# Side-chain changes in a minibinder against a Halorarius NUDIX protein

The target is a NUDIX domain-containing protein from Halorarius: MAEATDPETVVERSRDHTERLLDEALDPFPHATTLDPLVIDPPRYFDDSFPDSADEQFDRWAGIGGANVFDVRDGEPKMLAVKPGYKQRWTGPGGDLERADRPEGAPRSDRATTGGSREWESLAETARREVREETNYEVELTGVFYAREVHIDYGPPAPVRIPMVVYTARPVEGRLAVPWNRVPSGEPEIEDARWFAADDLPENLQDRERIRACLEEME

The starting design is a 69-residue minibinder: DDIVQRIKIRLELADDDDDDDDDDDRTVKVTVEYIDSNGNTKTEDFDFDLSDNTLPEIFSQVLKYIYNI

Predicted structure:
């Protein structure tokens, strides 16, 4: 039946989703920094902009994972950043949480219907996957740069939640390469990627001063 | 060293000034508004064609941008 789920159920499922994923993300890293939630006031273009189901919310946006990658290169601490297209700042690699792949050899369609595997990748898997996809590095996660909830205020009864985590990481394999991927308009998804020393950080780098502090601690 | 705490998103449907009421010509202007780390109000505008995007797709694209703030 394709009927809408009541909003209270959507809120509950988004809370459970977010708490489970963040608990998993933070478990290996004691003393992780957790920030206050990011509140989003979404547009009101119809009376019922609230998602019809938790699955609809998760199709829109289910979570965010990324990593600030640090390494000593040419004798100097550096951070790996990407420049996404169109109006976006330099930032550590990152992107959307995706549904989990089934174990190797299993059909994808069985994964979604059987429930025998995990429904969602971990935020750690998101972070490693996004670094690989955007920069061609395999990384080891070393800590949590920050974590927060995103609270999307569609109106009563309560905000819908998704998780957000940025890890710290180091490279273990690979060489810098920018992917060929394009958005539908034909522009590159990632325009550039570079290692930056503390005194070379771009002026528009997301979290610039906190990243500089990390680099200075490595000196 | 303030972190962005709140982001407001607005949508506006824009009509052409032409006599033609073709729905395929309509655009959506999305405005993202937040208070930056210095306490200044910042506004970013995006234009999308409804011939290329549904409203849910537009919202999803804007949400992806927001984590970059």
């Amino acid at each position: 039946m394709a009927e809408a789920t009541d909003p209270e159920t959507v809120v509950e499922r988004s809370r459970d989703h977010t708490e489970r994923l963040l608990d998993e993300a933070l478990d290996p890293f004691p003393h992780a920094t957790t920030l206050d939630p990011l509140v989003i006031d979404p547009p009101r273009y119809f009376d019922d902009s609230f998602p019809d189901s938790a699955d609809e919310q998760f199709d829109r946006w289910a979570g965010i994972g990324g990593a600030n990658v640090f390494d000593v290169r040419d004798g100097e601490p550096k951070m790996l950043a990407v420049k996404p297209g169109y109006k976006q700042r330099w930032t550590g690699p990152g992107g959307d949480l995706e549904r989990a792949d089934r174990p190797e050899g299993a059909p994808r369609s069985d994964r979604a219907t059987t429930g025998g595997s995990r429904e969602w990748e971990s935020l750690a898997e998101t972070a490693r996957r996004e670094v690989r996809e955007e920069t061609n590095y395999e990384v080891e996660l070393t800590g949590v740069f920050y974590a927060r909830e995103v609270h999307i205020d569609y109106g009563p009864p309560a905000p819908v939640r998704i998780p957000m985590v940025v890890y710290t990481a180091r490279p273990v394999e690979g060489r810098l390469a920018v992917p060929w991927n394009r958005v539908p308009s034909g522009e590159p998804e990632i325009e550039d990627a570079r290692w930056f020393a503390a005194d070379d950080l771009p002026e528009n780098l997301q979290d610039r001063e906190r990243i500089r502090a990390c680099l200075e601690e490595m000196e | 060293d303030d972190i962005v705490q709140r982001i407001k998103i607005r949508l506006e449907l824009a009509d052409d000034d032409d006599d033609d009421d073709d729905d395929d010509d309509r655009t959506v202007k999305v405005t993202v508004e937040y208070i930056d780390s210095n306490g200044n109000t910042k506004t970013e505008d995006f234009d999308f064609d409804l011939s290329d995007n549904t409203l849910p797709e537009i919202f999803s694209q804007v949400l992806k941008y927001i984590y970059n703030i």

The binder's first strand pairs with a target strand through backbone hydrogen bonds to V39 and D41, and binder R6 forms a salt bridge with target D41. The binder's helix lies against target I40, P43, Y45, F46, W61 and K87, and its C-terminal tail reaches target I64, R89 and M164. All structures and outcomes here come from computation, with nothing measured at the bench.

## The helix at positions 63 to 66

If you make K64→L in this binder, predicted binding to the target drops sharply. Binder K64 sits on the helix and only grazes target D96, yet with leucine there the model finds no reliable placement for the binder. A plausible reading is that the lysine's positive charge suits the nearby aspartate even without close contact. The starting design stays.

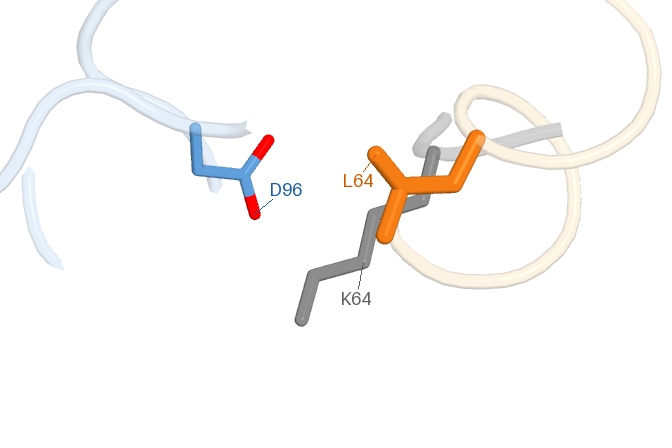
K64→L near target D96, laid onto the earlier design's pose, with the old side chain gray, the new one orange and target residues blue. In every panel, a dashed line is a polar contact in that particular model; only those that persist from model to model count as bonds in the text.

The Y65→T variant is predicted to reduce affinity. Binder Y65 rests against target K87, whereas the threonine variant has no dependable pose. Threonine is short and branches close to the backbone, so it may both fall short of the target loop and fit the helix poorly. The change is dropped.

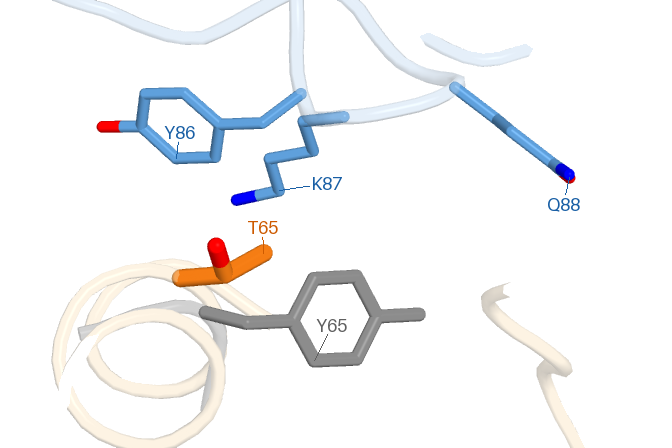
Y65→T beside target Y86, K87 and Q88.

With L63→A and I66→L together, computed binding comes out much weaker than for the best design so far. Binder L63 lies against target W61 and binder I66 against target I40, and the variant cannot be docked with confidence. Alanine removes most of a hydrophobic side chain while leucine reshapes another, but this pair cannot tell us which matters more. Neither is kept.

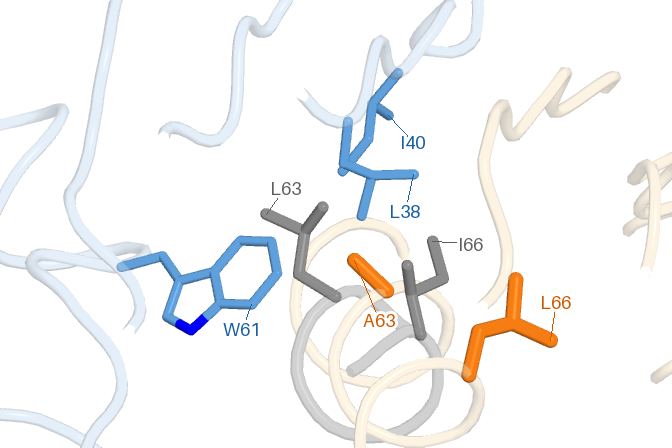
L63→A and I66→L near target L38, I40 and W61, laid onto the earlier design's pose.

L63→D is predicted to be strongly unfavorable for binding, and again no trustworthy pose emerges. Aspartate would put a charge where leucine covers the ring of target W61, and shielding a charge from water is costly. This result and the previous one both fit a need for nonpolar bulk at binder position 63, so leucine remains.

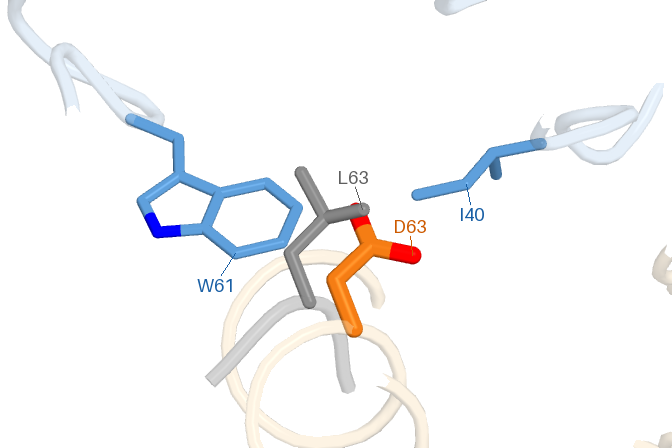
L63→D near target I40 and W61, laid onto the earlier design's pose.

## Around target R89, D96 and W61

The binder bearing K42→L is expected to stick to the target better than the best design so far. Binder K42, on the third strand, has no consistent target contact, while leucine brushes target R89. Removing a positive charge near an arginine may help, though the pose also shifts. Binder Y65 gains a backbone hydrogen bond to target K87, and binder Y67 and N68 lose theirs to target Q206 and R89. K42→L is carried forward.

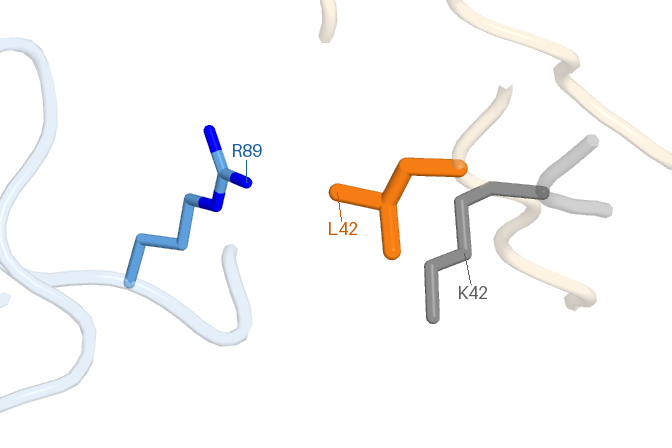
K42→L beside target R89.

Make K64→R, and predicted binding stays put. Arginine keeps the light contact with target D96 and also grazes target Y86, while binder Y65 stops packing against target K87. Tolerance of another long, positive side chain supports the idea that charge matters here. Lysine is retained.

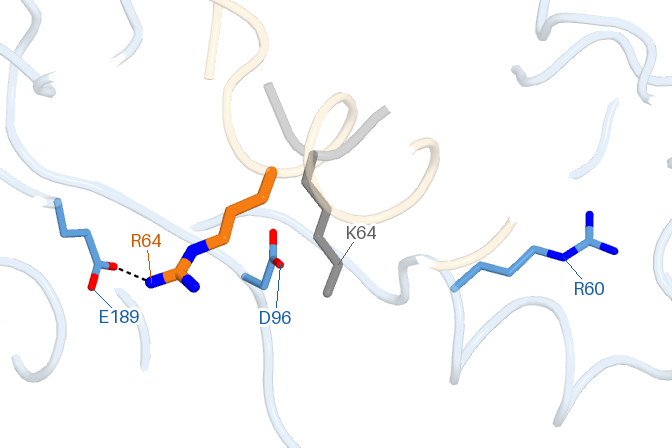
K64→R among target R60, D96 and E189.

The variant combining I3→D and Y67→F is affinity-neutral in the model. In the binder's N-terminal loop, position 3 trades packing on target L35 for a salt bridge with target R210. In the tail, phenylalanine keeps the tyrosine's contacts with target W61 and I64, leaves G95, and reaches the hydrophobic L38, I40 and M164. Binder P56 and N68 also settle against target F46 and T91, respectively. These extra contacts bring no net gain, and neither change is adopted.

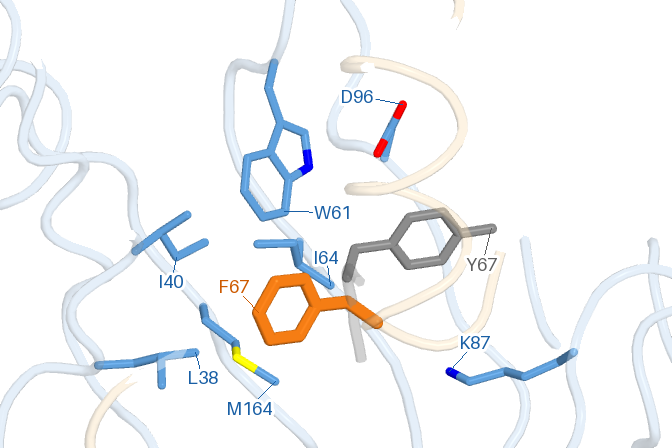
Y67→F among target L38, I40, W61, I64, K87, D96 and M164.

With K64→Y, predicted binding comes out far weaker than for the best design so far. The lysine's slight contact with target D96 gives way to a complex that cannot be modelled reliably. Tyrosine and leucine differ in shape but both lack charge, which strengthens the inference that binder position 64 needs a positive group. K64 stays.

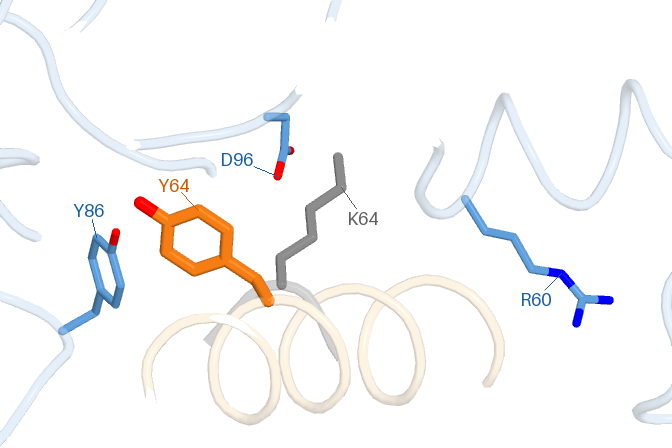
K64→Y near target R60, Y86 and D96, laid onto the earlier design's pose.

## Near target F46 and the interface edges

The pairing of D36→Y and P56→N is computed to be favorable for binding. Neither original residue touches the target consistently. The tyrosine, on the binder's second strand, lightly meets target R89 and Q206, and the asparagine, early in the helix, lightly meets target F46. Such faint contacts explain little, and the credit cannot be divided between the changes. Both are carried forward.

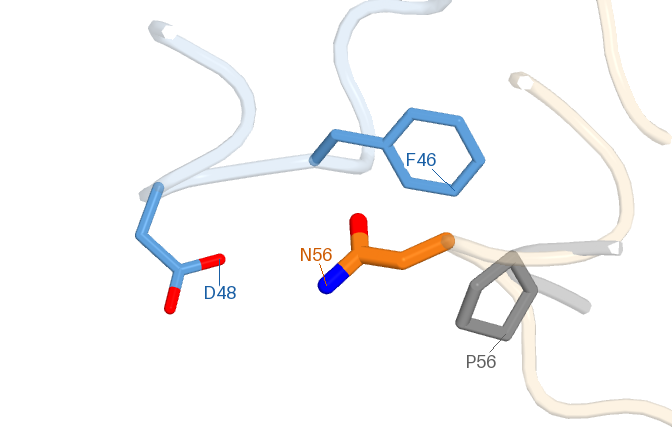
P56→N near target F46 and D48.

The binder bearing L11→F is predicted to hold the target better than the best design so far. Leucine at this first-strand position packs against target P43 and F46, and phenylalanine keeps both while adding Y45. Binder F59 also gains contact with target R60. A broad, flat ring probably covers this patch of proline and aromatic side chains more fully. F11 joins the design.

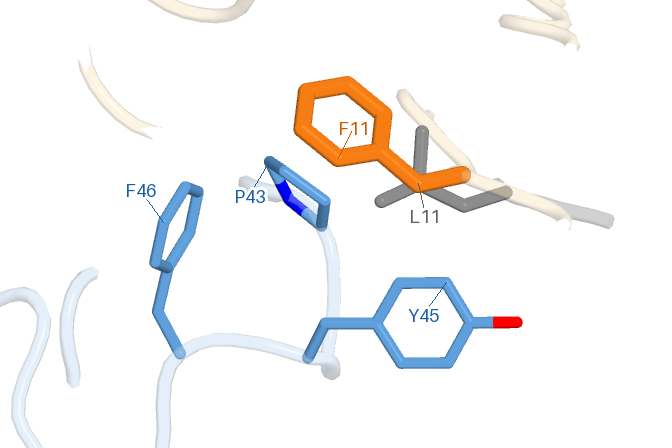
L11→F against target P43, Y45 and F46.

If you make K64→R and N68→S together, modelled binding barely moves. At binder position 64, light contacts with target R60 and D96 become a salt bridge with D96. In the tail, asparagine's packing on target T91 loosens to serine's glancing contact with K87 and T91, while binder N56 packs more closely on target F46. Gains and losses may cancel, although arginine alone was also neutral earlier. Both changes are set aside.

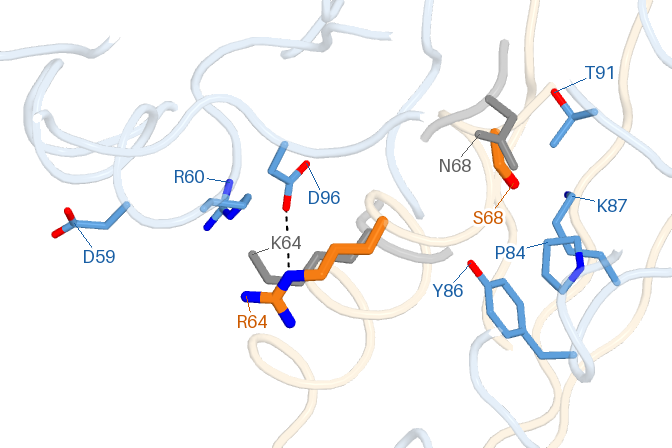
K64→R and N68→S with target D59, R60, P84, Y86, K87, T91 and D96.

## The N-terminal loop

On its own, I3→D is an affinity-neutral change in the prediction. Binder position 3 again gives up target L35 for a salt bridge with R210, but the aspartate also lies close to the negative target D207, which may offset the attraction. Elsewhere, binder Y65 gains packing on target V183 and binder I66 a backbone hydrogen bond to target K87. Isoleucine is kept.

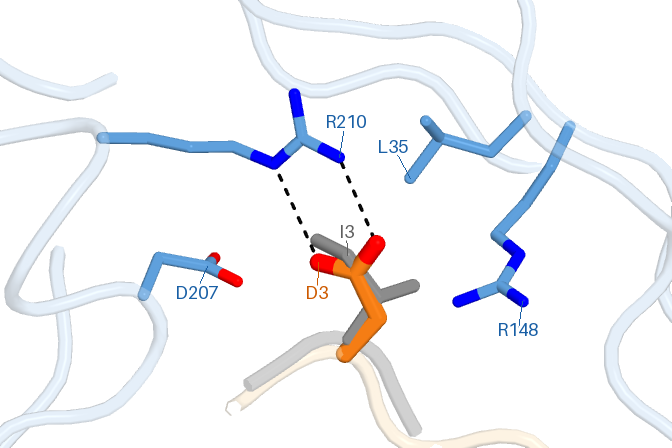
I3→D among target L35, R148, D207 and R210.

With I3→Q, expected binding comes out about equal to the best design so far. Glutamine rests on target L35 just as isoleucine does. Since nonpolar, charged and uncharged polar side chains fare alike, binder position 3 appears permissive. The design is unchanged.

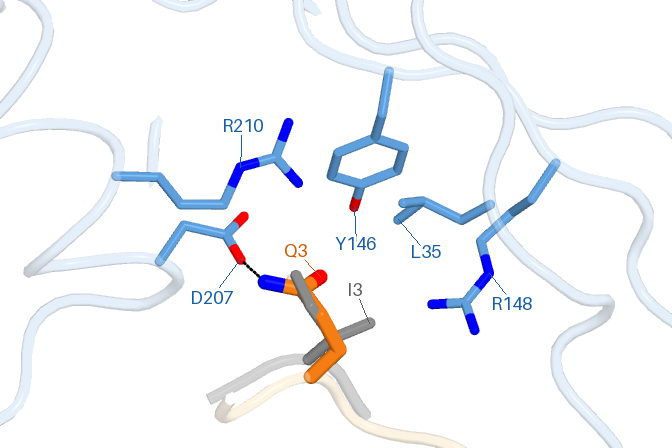
I3→Q with target L35, Y146, R148, D207 and R210.

## Facing target Y86 and K87

Making Y65→F and Y67→H together is predicted to be neutral for binding. Phenylalanine preserves the tyrosine's packing on target Y86 and its backbone hydrogen bond to K87, and adds contact with V183, so the hydroxyl seems dispensable. Binder Y67 by now only skims target I64, whereas histidine packs on I64 and G95 and hydrogen-bonds to the backbone of G94. The contacts do not explain why this yields no gain. Both tyrosines stay.

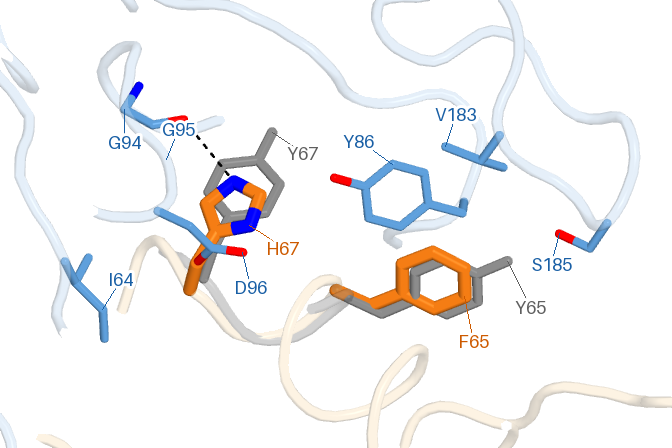
Y65→F and Y67→H with target I64, Y86, G94, G95, D96, V183 and S185.

The binder bearing Y65→K should, by the model, stick about as well as the best design so far. Lysine also lies along target Y86 and keeps the backbone hydrogen bond to K87. Its long carbon chain can apparently stand in for a ring, as the short threonine could not in the starting design. It is not adopted.

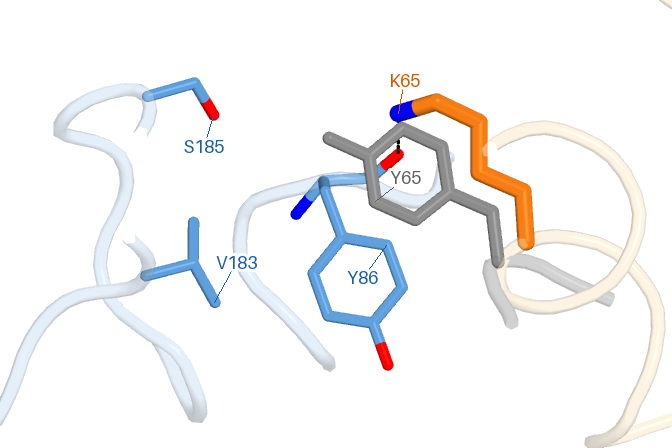
Y65→K beside target Y86, V183 and S185.

If you make F46→Y on the binder's third strand, computed binding stays level. Phenylalanine makes only marginal contact with target Y86, and tyrosine extends that light touch to K87. Meanwhile binder L55 loses its packing on the target's own F46. The added hydroxyl seems to offer little at this edge, and the binder keeps phenylalanine.

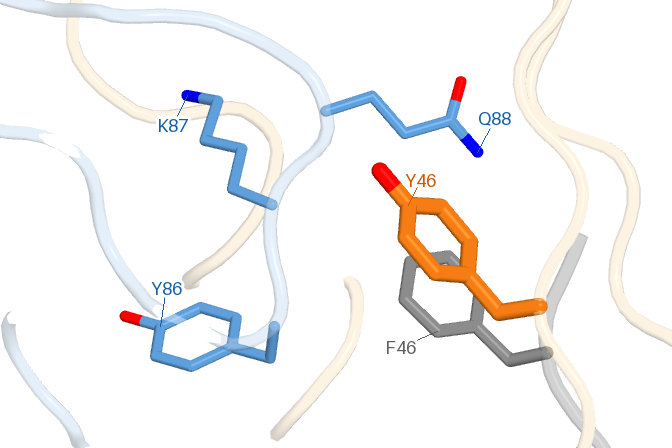
Binder F46→Y near target Y86, K87 and Q88.

## The paired strand and the tail

The variant with Q5→I and F11→I is affinity-reducing in the model. Binder position 5 keeps its backbone pairing with target V39. Isoleucine at position 11 still packs on target P43 and Y45 and adds a backbone hydrogen bond to Y45, but it loses target F46. New contacts from binder E44 to target Q88 and binder Y65 to target V183 do not compensate. Losing the ring is the likelier cause, given the result of L11→F, although Q5→I may contribute. Neither change is kept.

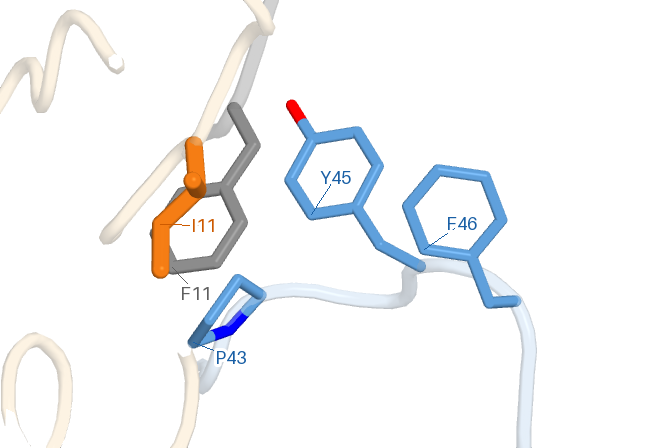
F11→I against target P43, Y45 and F46.

With I69→G, predicted binding comes out about the same as for the best design so far. The binder's last residue packs on target W61 and M164, and glycine holds no lasting contact. A chain end is often mobile, which may be why this packing is worth so little. Isoleucine stays.

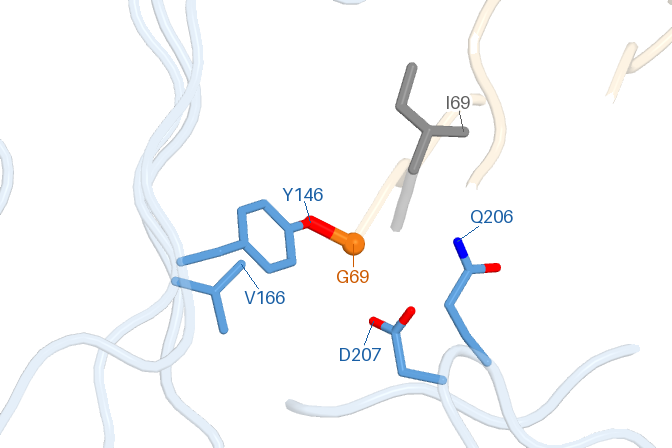
I69→G with target Y146, V166, Q206 and D207, the old binder laid onto the new pose.

## What this target wants

The best design overall carries L11→F, D36→Y, K42→L and P56→N. It is predicted to bind far better than the starting design, with a confidently modelled interface: DDIVQRIKIRFELADDDDDDDDDDDRTVKVTVEYIYSNGNTLTEDFDFDLSDNTLNEIFSQVLKYIYNI

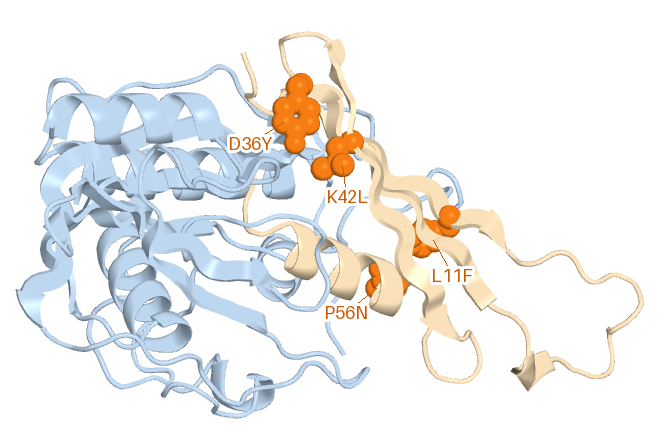
The final complex, with the target pale blue, the binder pale orange and the side chains that differ from the start as orange spheres.

The predictions favor a binder whose first strand pairs with target V39 and D41, with binder I7 on target L38 and I40 and binder R6 bridging to D41. That arrangement persists from start to finish, although R6 and I7 are never varied. Beside it, an aromatic ring at binder position 11 is preferred over target P43, Y45 and F46, supported by binder L55 and F59.

Along the helix, the predictions favor a hydrophobic leucine at position 63 against target W61, lysine or arginine at 64 near target D96, and a long or aromatic side chain at 65 along target Y86. Near target R89, leucine does better than lysine at binder position 42. Y36 and N56 are supported only as a pair, while binder positions 3, 46, 67, 68 and 69 tolerate the replacements tried.

The changes to avoid, according to the models, are aspartate at 63, an uncharged residue at 64, threonine at 65, L63→A combined with I66→L, and Q5→I combined with F11→I. Extra salt bridges or contacts at the binder's ends do not by themselves improve predicted binding.